# Changing a nanobody's interface with a Streptomyces STAS domain

The starting design was a nanobody that sat against a largely helical face of its target, a STAS domain-containing protein from Streptomyces. All structures and binding effects described here were computed, not measured.

Target sequence: MELRLIDRSDDLVVAALPDDVDLFTSSDVRAAGERLLDEGCRYLVLAASPDLFIDSSGLTVLLTFWHRLNDTGGALVLAVPDEHLRWRMNILGLDSVLPITVTLDEAVTRAHRLRDTPQRPEQPVRRIRDAEGA

Starting nanobody: EVQLVESGGGLVQAGGSLRLSCAASGFTVSTVGMGWYRQAPGKQRVVVASIYLMDFTVYPDSVKGRFTISRDNAKNTVYLQMNSLKPEDTAVYYCAKLNPPGNPNFNHWGQGTQVTVSS

Modelled complex:
């Protein structure tokens, strides 16, 4: 089982996670996501079912996607309807780097907003208080 | 003001070990995600380790089992222990405070520290 494509609009992809993302399935999920990123995905929305089972191996895969997308100035957004899973992610501090929504519609809206207000991929060498152009 | 100062790089033989240090100021390392990145000549800067709350850690396959990220909250310092070093680990290594997507979507890091692994 791997990612199931729901929608694609240019560099924004919406996909569903399989019901299990764990030690045994995470390699297939990782390969599928990395293929999307290699094909030009810069904004990825991943939808979790209410019954998603995910362990530390699966969370590692999600953070691997986040790191790659963030390196290019893009984003990963997760739709996670399960309240207990959102609580686990909050305790680990993962929601400090991953936007997490309750519904898929919210996640898609968030991803479009992030794409419409592009982010800088990395900080300039040094911020210099400008001597102003005048 | 966020500042990150990397140290501990150097020249080492393949199979050797190094421990990098990242002294942080302007924020508390225990409250945010922290990462180590590297940039080899002519290549993109990529993550090699990250650490989150409750010491949840993430590594790419290329360094898993060889690299360990940790932190000392009393010293406000993050470490990267690198074992079984290979010539392909040669790069400038940067410590980073991880930021969510949005504004700003960039990490703070300093000059970095050079690691050179000779065969």
């Amino acid at each position: 089982m791997e990612l199931r494509l729901i929608d694609r609009s240019d560099d924004l992809v919406v996909a569903a996670l399989p019901d299990d993302v764990d030690l045994f399935t995470s390699s297939d999920v990782r390969a599928a996501g990395e293929r999307l990123l290699d094909e030009g995905c810069r904004y990825l929305v991943l939808a979790a079912s209410p019954d998603l089972f995910i362990d530390s191996s699966g969370l590692t895969v999600l953070l691997t996607f986040w790191h790659r997308l963030n390196d290019t100035g893009g984003a990963l957004v997760l739709a996670v309807p399960d309240e207990h899973l959102r609580w686990r992610m909050n305790i680990l501090g993962l929601d400090s780097v991953l936007p997490i929504t309750v519904t898929l519609d919210e996640a898609v809206t968030r991803a479009h907003r992030l794409r419409d207000t592009p982010q800088r991929p990395e900080q300039p060498v040094r911020r210099i208080r400008d001597a102003e152009g005048a | 003001e966020v500042q990150l100062v990397e140290s501990g790089g150097g020249l080492v033989q393949a199979g050797g070990s190094l421990r990098l240090s990242c002294a942080a100021s302007g924020f508390t390392v225990s409250t945010v995600g922290m990462g180590w990145y590297r940039q080899a000549p002519g290549k993109q800067r990529v993550v090699v380790a990250s650490i989150y709350l409750m010491d949840f850690t993430v590594y790419p396959d290329s360094v898993k089992g060889r690299f360990t990220i940790s932190r000392d909250n009393a010293k406000n310092t993050v470490y990267l222990q690198m074992n079984s070093l290979k010539p392909e680990d040669t790069a400038v290594y940067y410590c980073a405070k991880l930021n969510p997507p949005g504004n700003p979507n960039f990490n703070h890091w300093g000059q970095g520290t050079q690691v050179t692994v000779s065969s």

Numbering runs sequentially along each chain and follows no antibody scheme. In the nanobody's CDR2 loop, Tyr52, Leu53, Met54, Phe56 and Val58 covered a hydrophobic patch around target Leu63, Leu92 and Leu94. CDR3 stretched from target Trp66 to Arg120. Nanobody Tyr37, Ser50 and Tyr52 hydrogen-bonded to target His67, and framework Asp61 formed a salt bridge with target Arg30.

Each step altered the best design so far, the incumbent, and was compared with it.

## Step 1: Arginine in place of Tyr52, leucine in place of Phe56

Both aromatic rings rested on target Leu63 and Leu94. Predicted binding was far weaker, and the starting design stayed. The variant could not be placed reliably, plausibly because a charge had entered a hydrophobic patch as aromatic surface was removed.

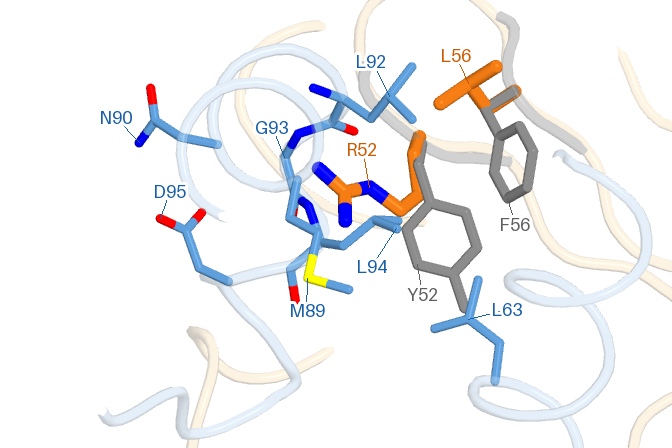
Arg52 and Leu56 overlaid on the earlier pose near target Leu63 and Leu94, with old side chains gray, new ones orange and target residues blue. Here and below, any dashes link polar atoms that lie close in one sampled model; the text counts only contacts that most of the models share.

## Step 2: Arginine in place of Leu53, glycine in place of Asn105

Leu53 lay against target Leu92 and Gly93, sharing a backbone hydrogen bond with the former, while Asn105 grazed target Arg120. The pair was predicted to improve binding and was carried forward.

Arg53 kept leucine's contacts and added a hydrogen bond to the backbone of target Asn90. Arginine probably suited the site because its stem can pack while its tip donates hydrogen bonds. However, the pose also shifted, with Gly105 near target Asn70 and framework Trp109 bonding to target Glu122, so neither change could take sole credit.

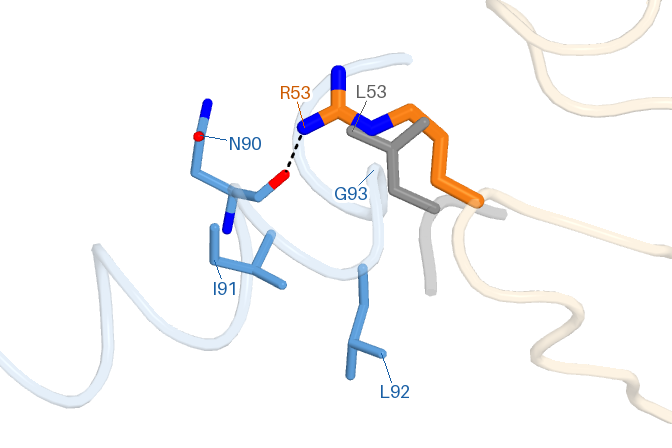
Arginine in place of Leu53, beside target Asn90 to Gly93.

## Step 3: Glutamate in place of Leu98, tryptophan in place of Phe106

Leu98 touched target Trp66, His67 and Val97, and Phe106 lay along target Arg120 to Glu122. Predicted affinity increased, making this variant the incumbent.

Glu98 stayed against target Trp66 and hydrogen-bonded to His67, which lost its bonds to nanobody Tyr37 and Ser50 as the pose moved. Trp106 covered target Gln119 to Pro121. The new polar partner, the broader ring or both may have helped.

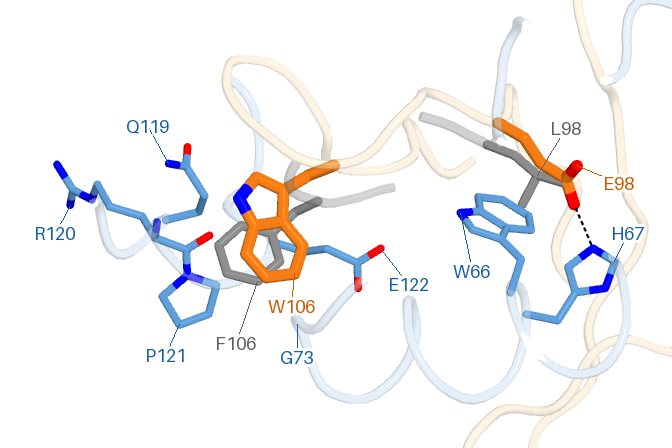
Glu98 and Trp106 with target Trp66, His67 and Gln119 to Glu122.

## Step 4: Phenylalanine in place of Tyr52, leucine in place of Glu98

Both old side chains hydrogen-bonded to target His67. The changes were predicted to be neutral and were not kept. Both bonds vanished, but Phe52 preserved the ring's hydrophobic contacts, nanobody Leu98 met target Trp66 and Val97, and the framework engaged target Asn70 and Asp71. These contacts may have compensated.

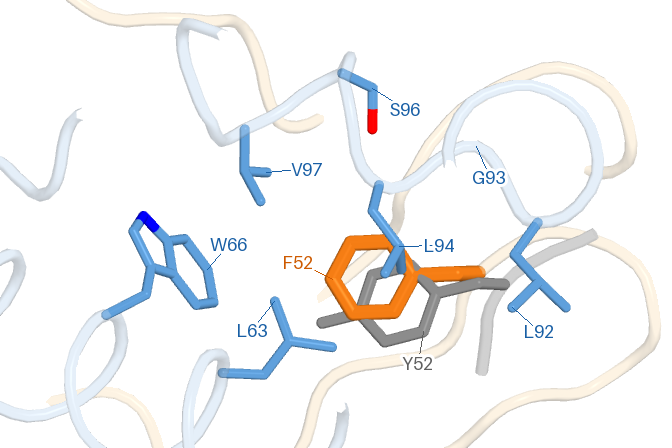
Phenylalanine in place of Tyr52, among target Leu63, Leu94 and Val97.

## Step 5: Leucine in place of Arg53, phenylalanine in place of Trp106

Arg53 bonded to target Asn90, and Trp106 spanned target Gln119 to Pro121. Predicted affinity fell sharply, so the incumbent stood. Leu53 lacked the Asn90 bond, Phe106 missed target Pro121, and nanobody Pro101 left target Pro99 and Leu114. At least one of the larger side chains seemed to matter.

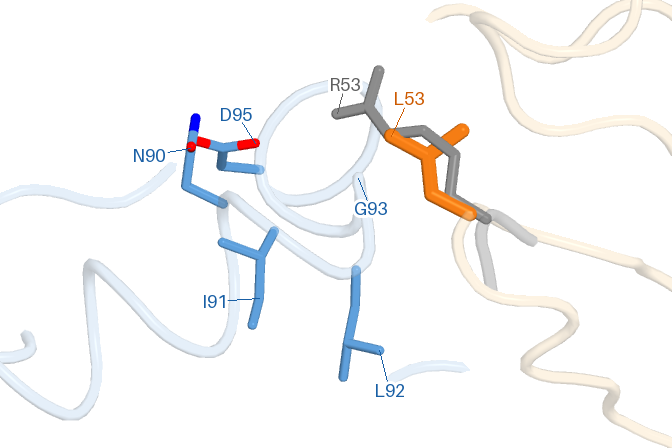
Leucine in place of Arg53, near target Asn90 and Leu92.

## Step 6: Isoleucine in place of Val58, tyrosine in place of Pro100

Val58 contacted target Thr60 and Leu63, while Pro100 sat on target Ser96 and Val97. This pair was predicted to impair binding and was dropped. Ile58 additionally reached target His67, but Tyr100 only brushed proline's former partners, suggesting that the bulky ring fitted the loop poorly.

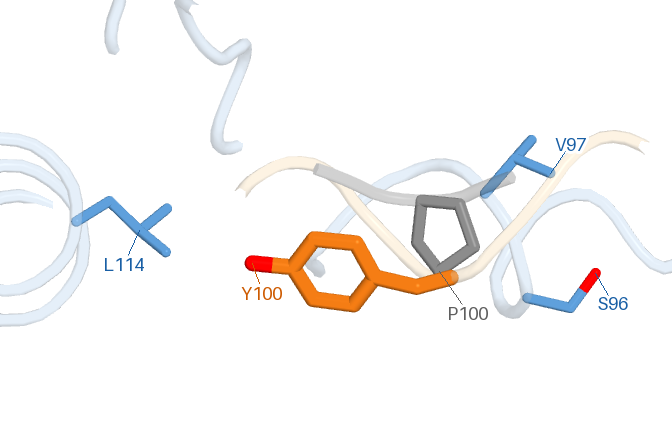
Tyrosine in place of Pro100, with target Ser96, Val97 and Leu114.

## Step 7: Leucine in place of Gly102, lysine in place of Asn107

Gly102 lightly touched target Leu114 and Gln119, as Asn107 did target Trp66 and Asn70. The incumbent remained, since predicted binding was much weaker. The new side chains made little contact, yet Pro101 lost target Ala75 and Leu114, and Trp106 lost target Arg120. The harm was probably indirect, through the loop's shape.

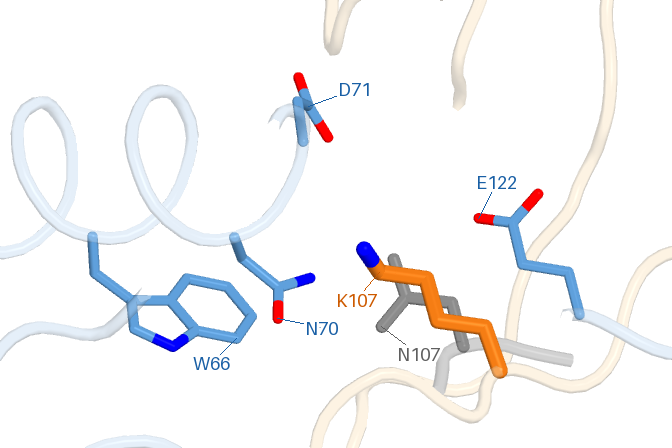
Lysine in place of Asn107, near target Trp66 and Asn70.

## Step 8: Tyrosine in place of Glu98, glycine in place of Pro101

Glu98 bonded to target His67, and Pro101 nestled among target Ala75, Pro99 and Leu114. The changes were predicted to be strongly deleterious and were discarded. In a shifted pose, Tyr98 met target Trp66 and Val97 without the hydrogen bond, Gly101 scarcely reached the target, and neighboring Pro100 lost its packing. Glycine may have left the loop too flexible.

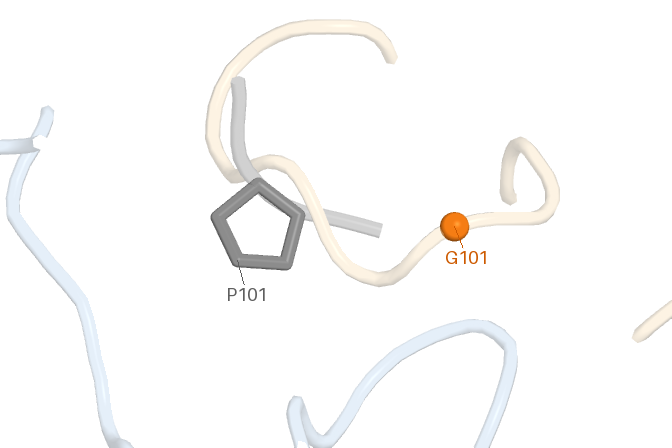
Glycine in place of Pro101, with the old nanobody overlaid on the new pose.

## Step 9: Arginine in place of Glu98, glutamine in place of Asn107

Glu98 lay against target Trp66 and His67, while Asn107 skimmed target Trp66 and Asn70. Predicted affinity decreased greatly, leaving the incumbent unchanged. No dependable pose emerged, though a long, positive side chain may have been a poor partner for the histidine.

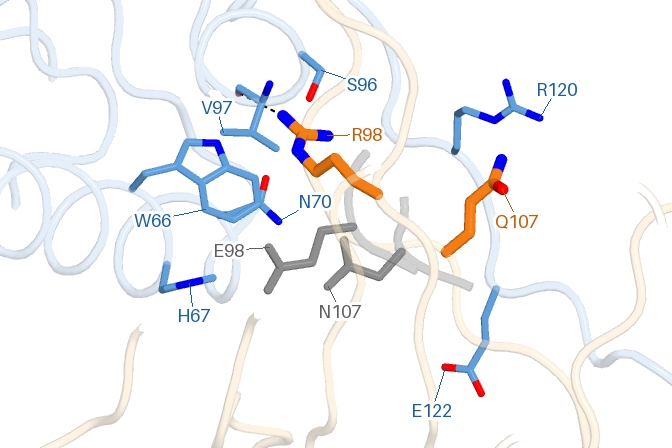
Arg98 and Gln107 with target Trp66, His67 and Asn70.

## Step 10: Tyrosine in place of Asn99, aspartate in place of Trp106

Asn99 brushed target Trp66, Ser96 and Val97, and Trp106 covered target Gln119 to Pro121. Predicted binding was weaker, and the variant was set aside. The pose moved, Tyr99 remained peripheral, and Asp106 made no lasting contact. A small acid apparently could not replace a ring, even near target Arg120.

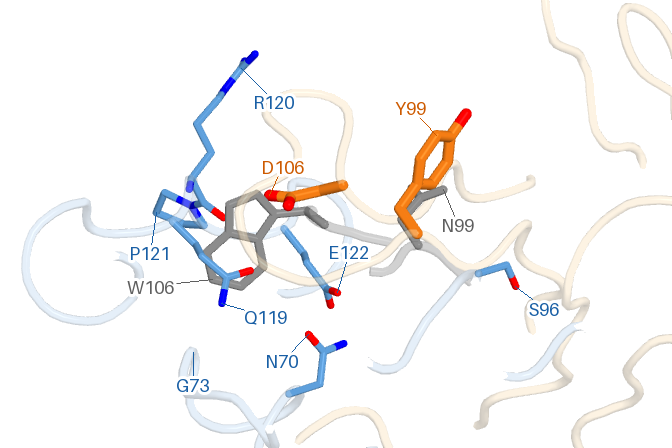
Tyr99 and Asp106 with target Ser96, Arg120 and Pro121.

## Step 11: Tryptophan in place of Pro101, serine in place of Asn103

Pro101 touched target Ala75, Pro99 and Leu114, whereas Asn103 had no consistent partner. The pair was predicted to impair binding severely and was not kept. Trp101 retained only target Leu114, Ser103 stayed free, and Pro100 lost target Ser96 and Val97. Tryptophan was probably too large for this site.

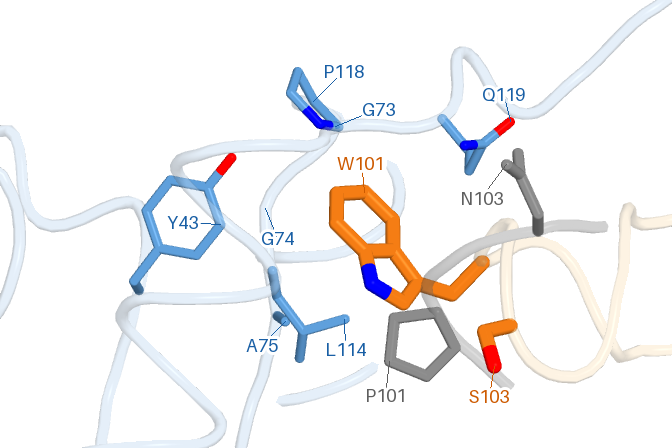
Trp101 and Ser103 with target Ala75, Leu114 and Gln119.

## Step 12: Proline in place of Asn99, glutamate in place of Gly102

Asn99 made glancing contact with target Trp66, Ser96 and Val97, as did Gly102 with target Leu114 and Gln119. Predicted binding was stronger, and the variant became the incumbent.

Nanobody Pro99 packed against target Trp66 and Asn70, while Glu102 only grazed target Arg110 and Leu114. The pose shifted, and Pro101 left target Ala75 to take over target Ser96 and Val97 from Pro100. Proline may have stiffened the loop in a useful shape, although its effect was not separated from glutamate's.

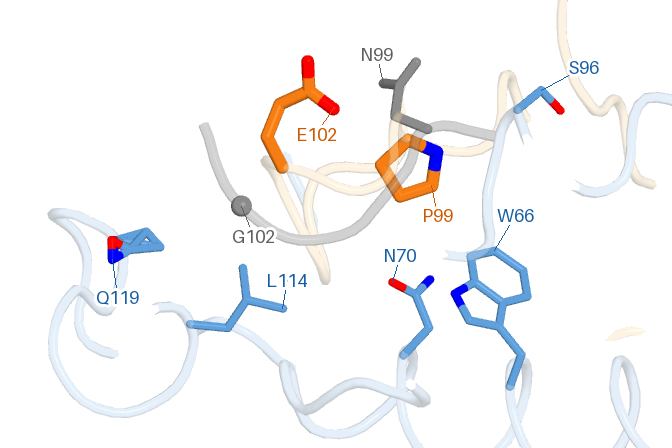
Nanobody Pro99 and Glu102 with target Trp66, Asn70 and Leu114.

## Step 13: Aspartate in place of Val32, tyrosine in place of Gly105

Val32, in CDR1, brushed target Ser96, and the Gly105 backbone now hydrogen-bonded to target Asn70. Predicted affinity dropped steeply, so neither change was kept. Asp32 found no stable partner, and Tyr105 lay on target Gln119 and Arg120 in an altered pose. Nanobody Pro99 and Asn107 lost target Asn70, suggesting that glycine had allowed a close approach there.

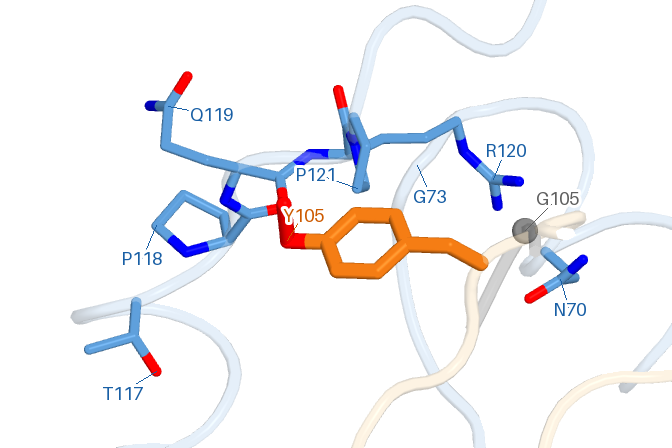
Tyrosine in place of Gly105, with target Asn70, Gln119 and Arg120.

## Step 14: Arginine in place of both Tyr52 and Glu102

Tyr52 rested on target Leu63, Leu94 and Val97, while Glu102 lay near target Arg110. The pair was predicted to be highly deleterious and was discarded. As in step 1, a variant carrying Arg52 had no reliable pose, consistent with the cost of burying a charge. Repulsion between Arg102 and target Arg110 may have added to it.

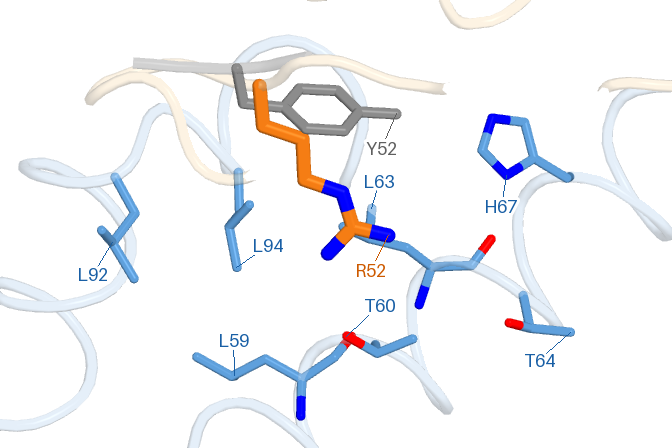
Arginine in place of Tyr52, overlaid on the earlier pose near target Leu63 and Leu94.

## Step 15: Aspartate in place of Ser50, arginine in place of Phe56

Ser50 just reached target His67, and Phe56 sat among target Ser56, Leu59, Leu63, Leu92 and Leu94. Predicted binding was far weaker, and the incumbent held. The complex could not be modelled with confidence, but that leucine cluster would probably accommodate a charge poorly.

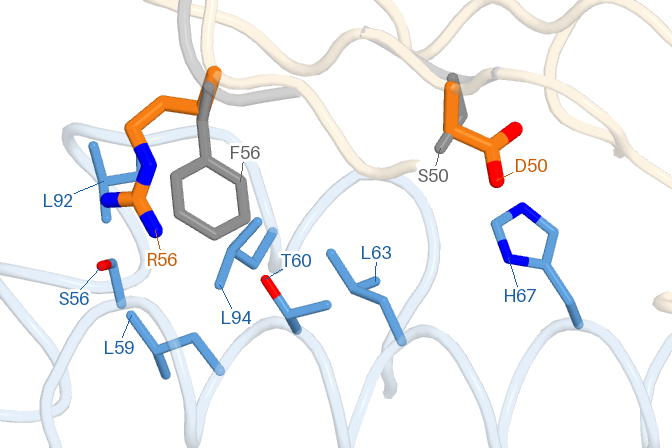
Asp50 and Arg56 overlaid on the earlier pose near target Leu63, His67 and Leu92.

## Step 16: Glycine in place of Pro100, tyrosine in place of Trp106

Pro100 by now only skimmed target Ser96, while Trp106 lay on target Arg120 and Pro121. Predicted affinity was essentially unchanged, and the incumbent stayed. Gly100 remained peripheral, Tyr106 met target Gln119 and Pro121, and Glu102 gained a salt bridge to target Arg113. Another aromatic ring seemed adequate in this setting.

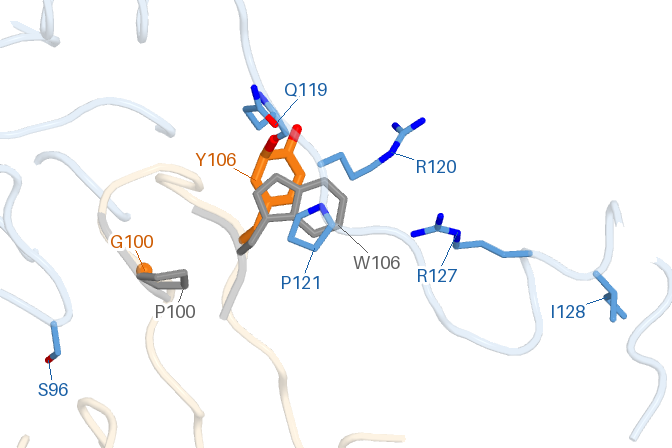
Gly100 and Tyr106 with target Ser96, Gln119 and Pro121.

## Step 17: Lysine in place of Thr57, tryptophan in place of Glu98

Thr57 grazed target Thr60, and Glu98 touched target Trp66 and bonded to His67. A large decrease in predicted affinity ruled the variant out. Lys57 made no persistent contact. Trp98 packed against target Trp66, His67 and Val97 without the hydrogen bond, while nanobody Pro99 lost target Trp66 and Asn70, perhaps crowded out by the indole ring.

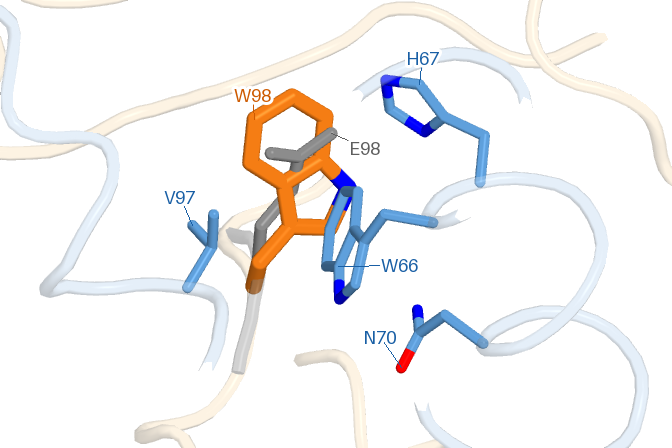
Tryptophan in place of Glu98, beside target Trp66, His67 and Val97.

## The resulting design

The best design came from step 12 and carried Arg53, Glu98, Pro99, Glu102, Gly105 and Trp106. Its predicted binding was far stronger than the starting design's, and its interface was modelled with confidence.

Final nanobody: EVQLVESGGGLVQAGGSLRLSCAASGFTVSTVGMGWYRQAPGKQRVVVASIYRMDFTVYPDSVKGRFTISRDNAKNTVYLQMNSLKPEDTAVYYCAKEPPPENPGWNHWGQGTQVTVSS

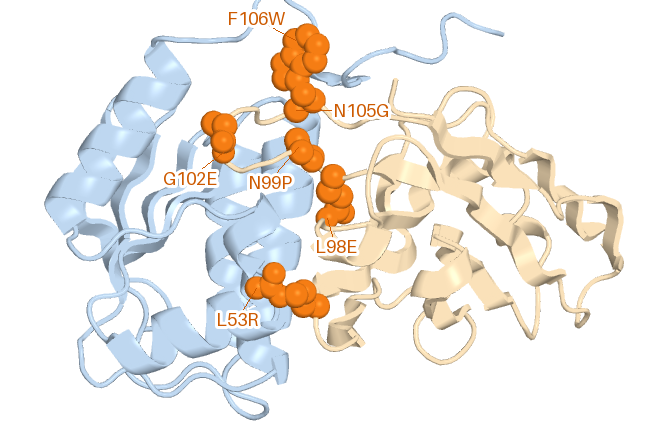
The final complex, with the target pale blue, the nanobody pale orange and the changed side chains as orange spheres.

## What this target wants from a binder

Because changes came in pairs, preferences at single positions remain inferences. In CDR2, the predictions favored aromatic rings at 52 and 56 over the target's leucine patch, supported by Met54 and Val58, with arginine at 53 bonding to the target backbone at its edge.

In CDR3, they favored glutamate at 98 beside target His67, although leucine was tolerated alongside Phe52. They also favored prolines at 99 and 101 for compact packing, glycine at 105 near target Asn70, and tryptophan or tyrosine at 106 against target Pro121.

The predictions argued against arginine at 52 or 56, large side chains at 98 or 105, a small acid at 106, and replacing Pro101. Even lightly contacting loop positions called for care, since changes there could cost their neighbors' contacts.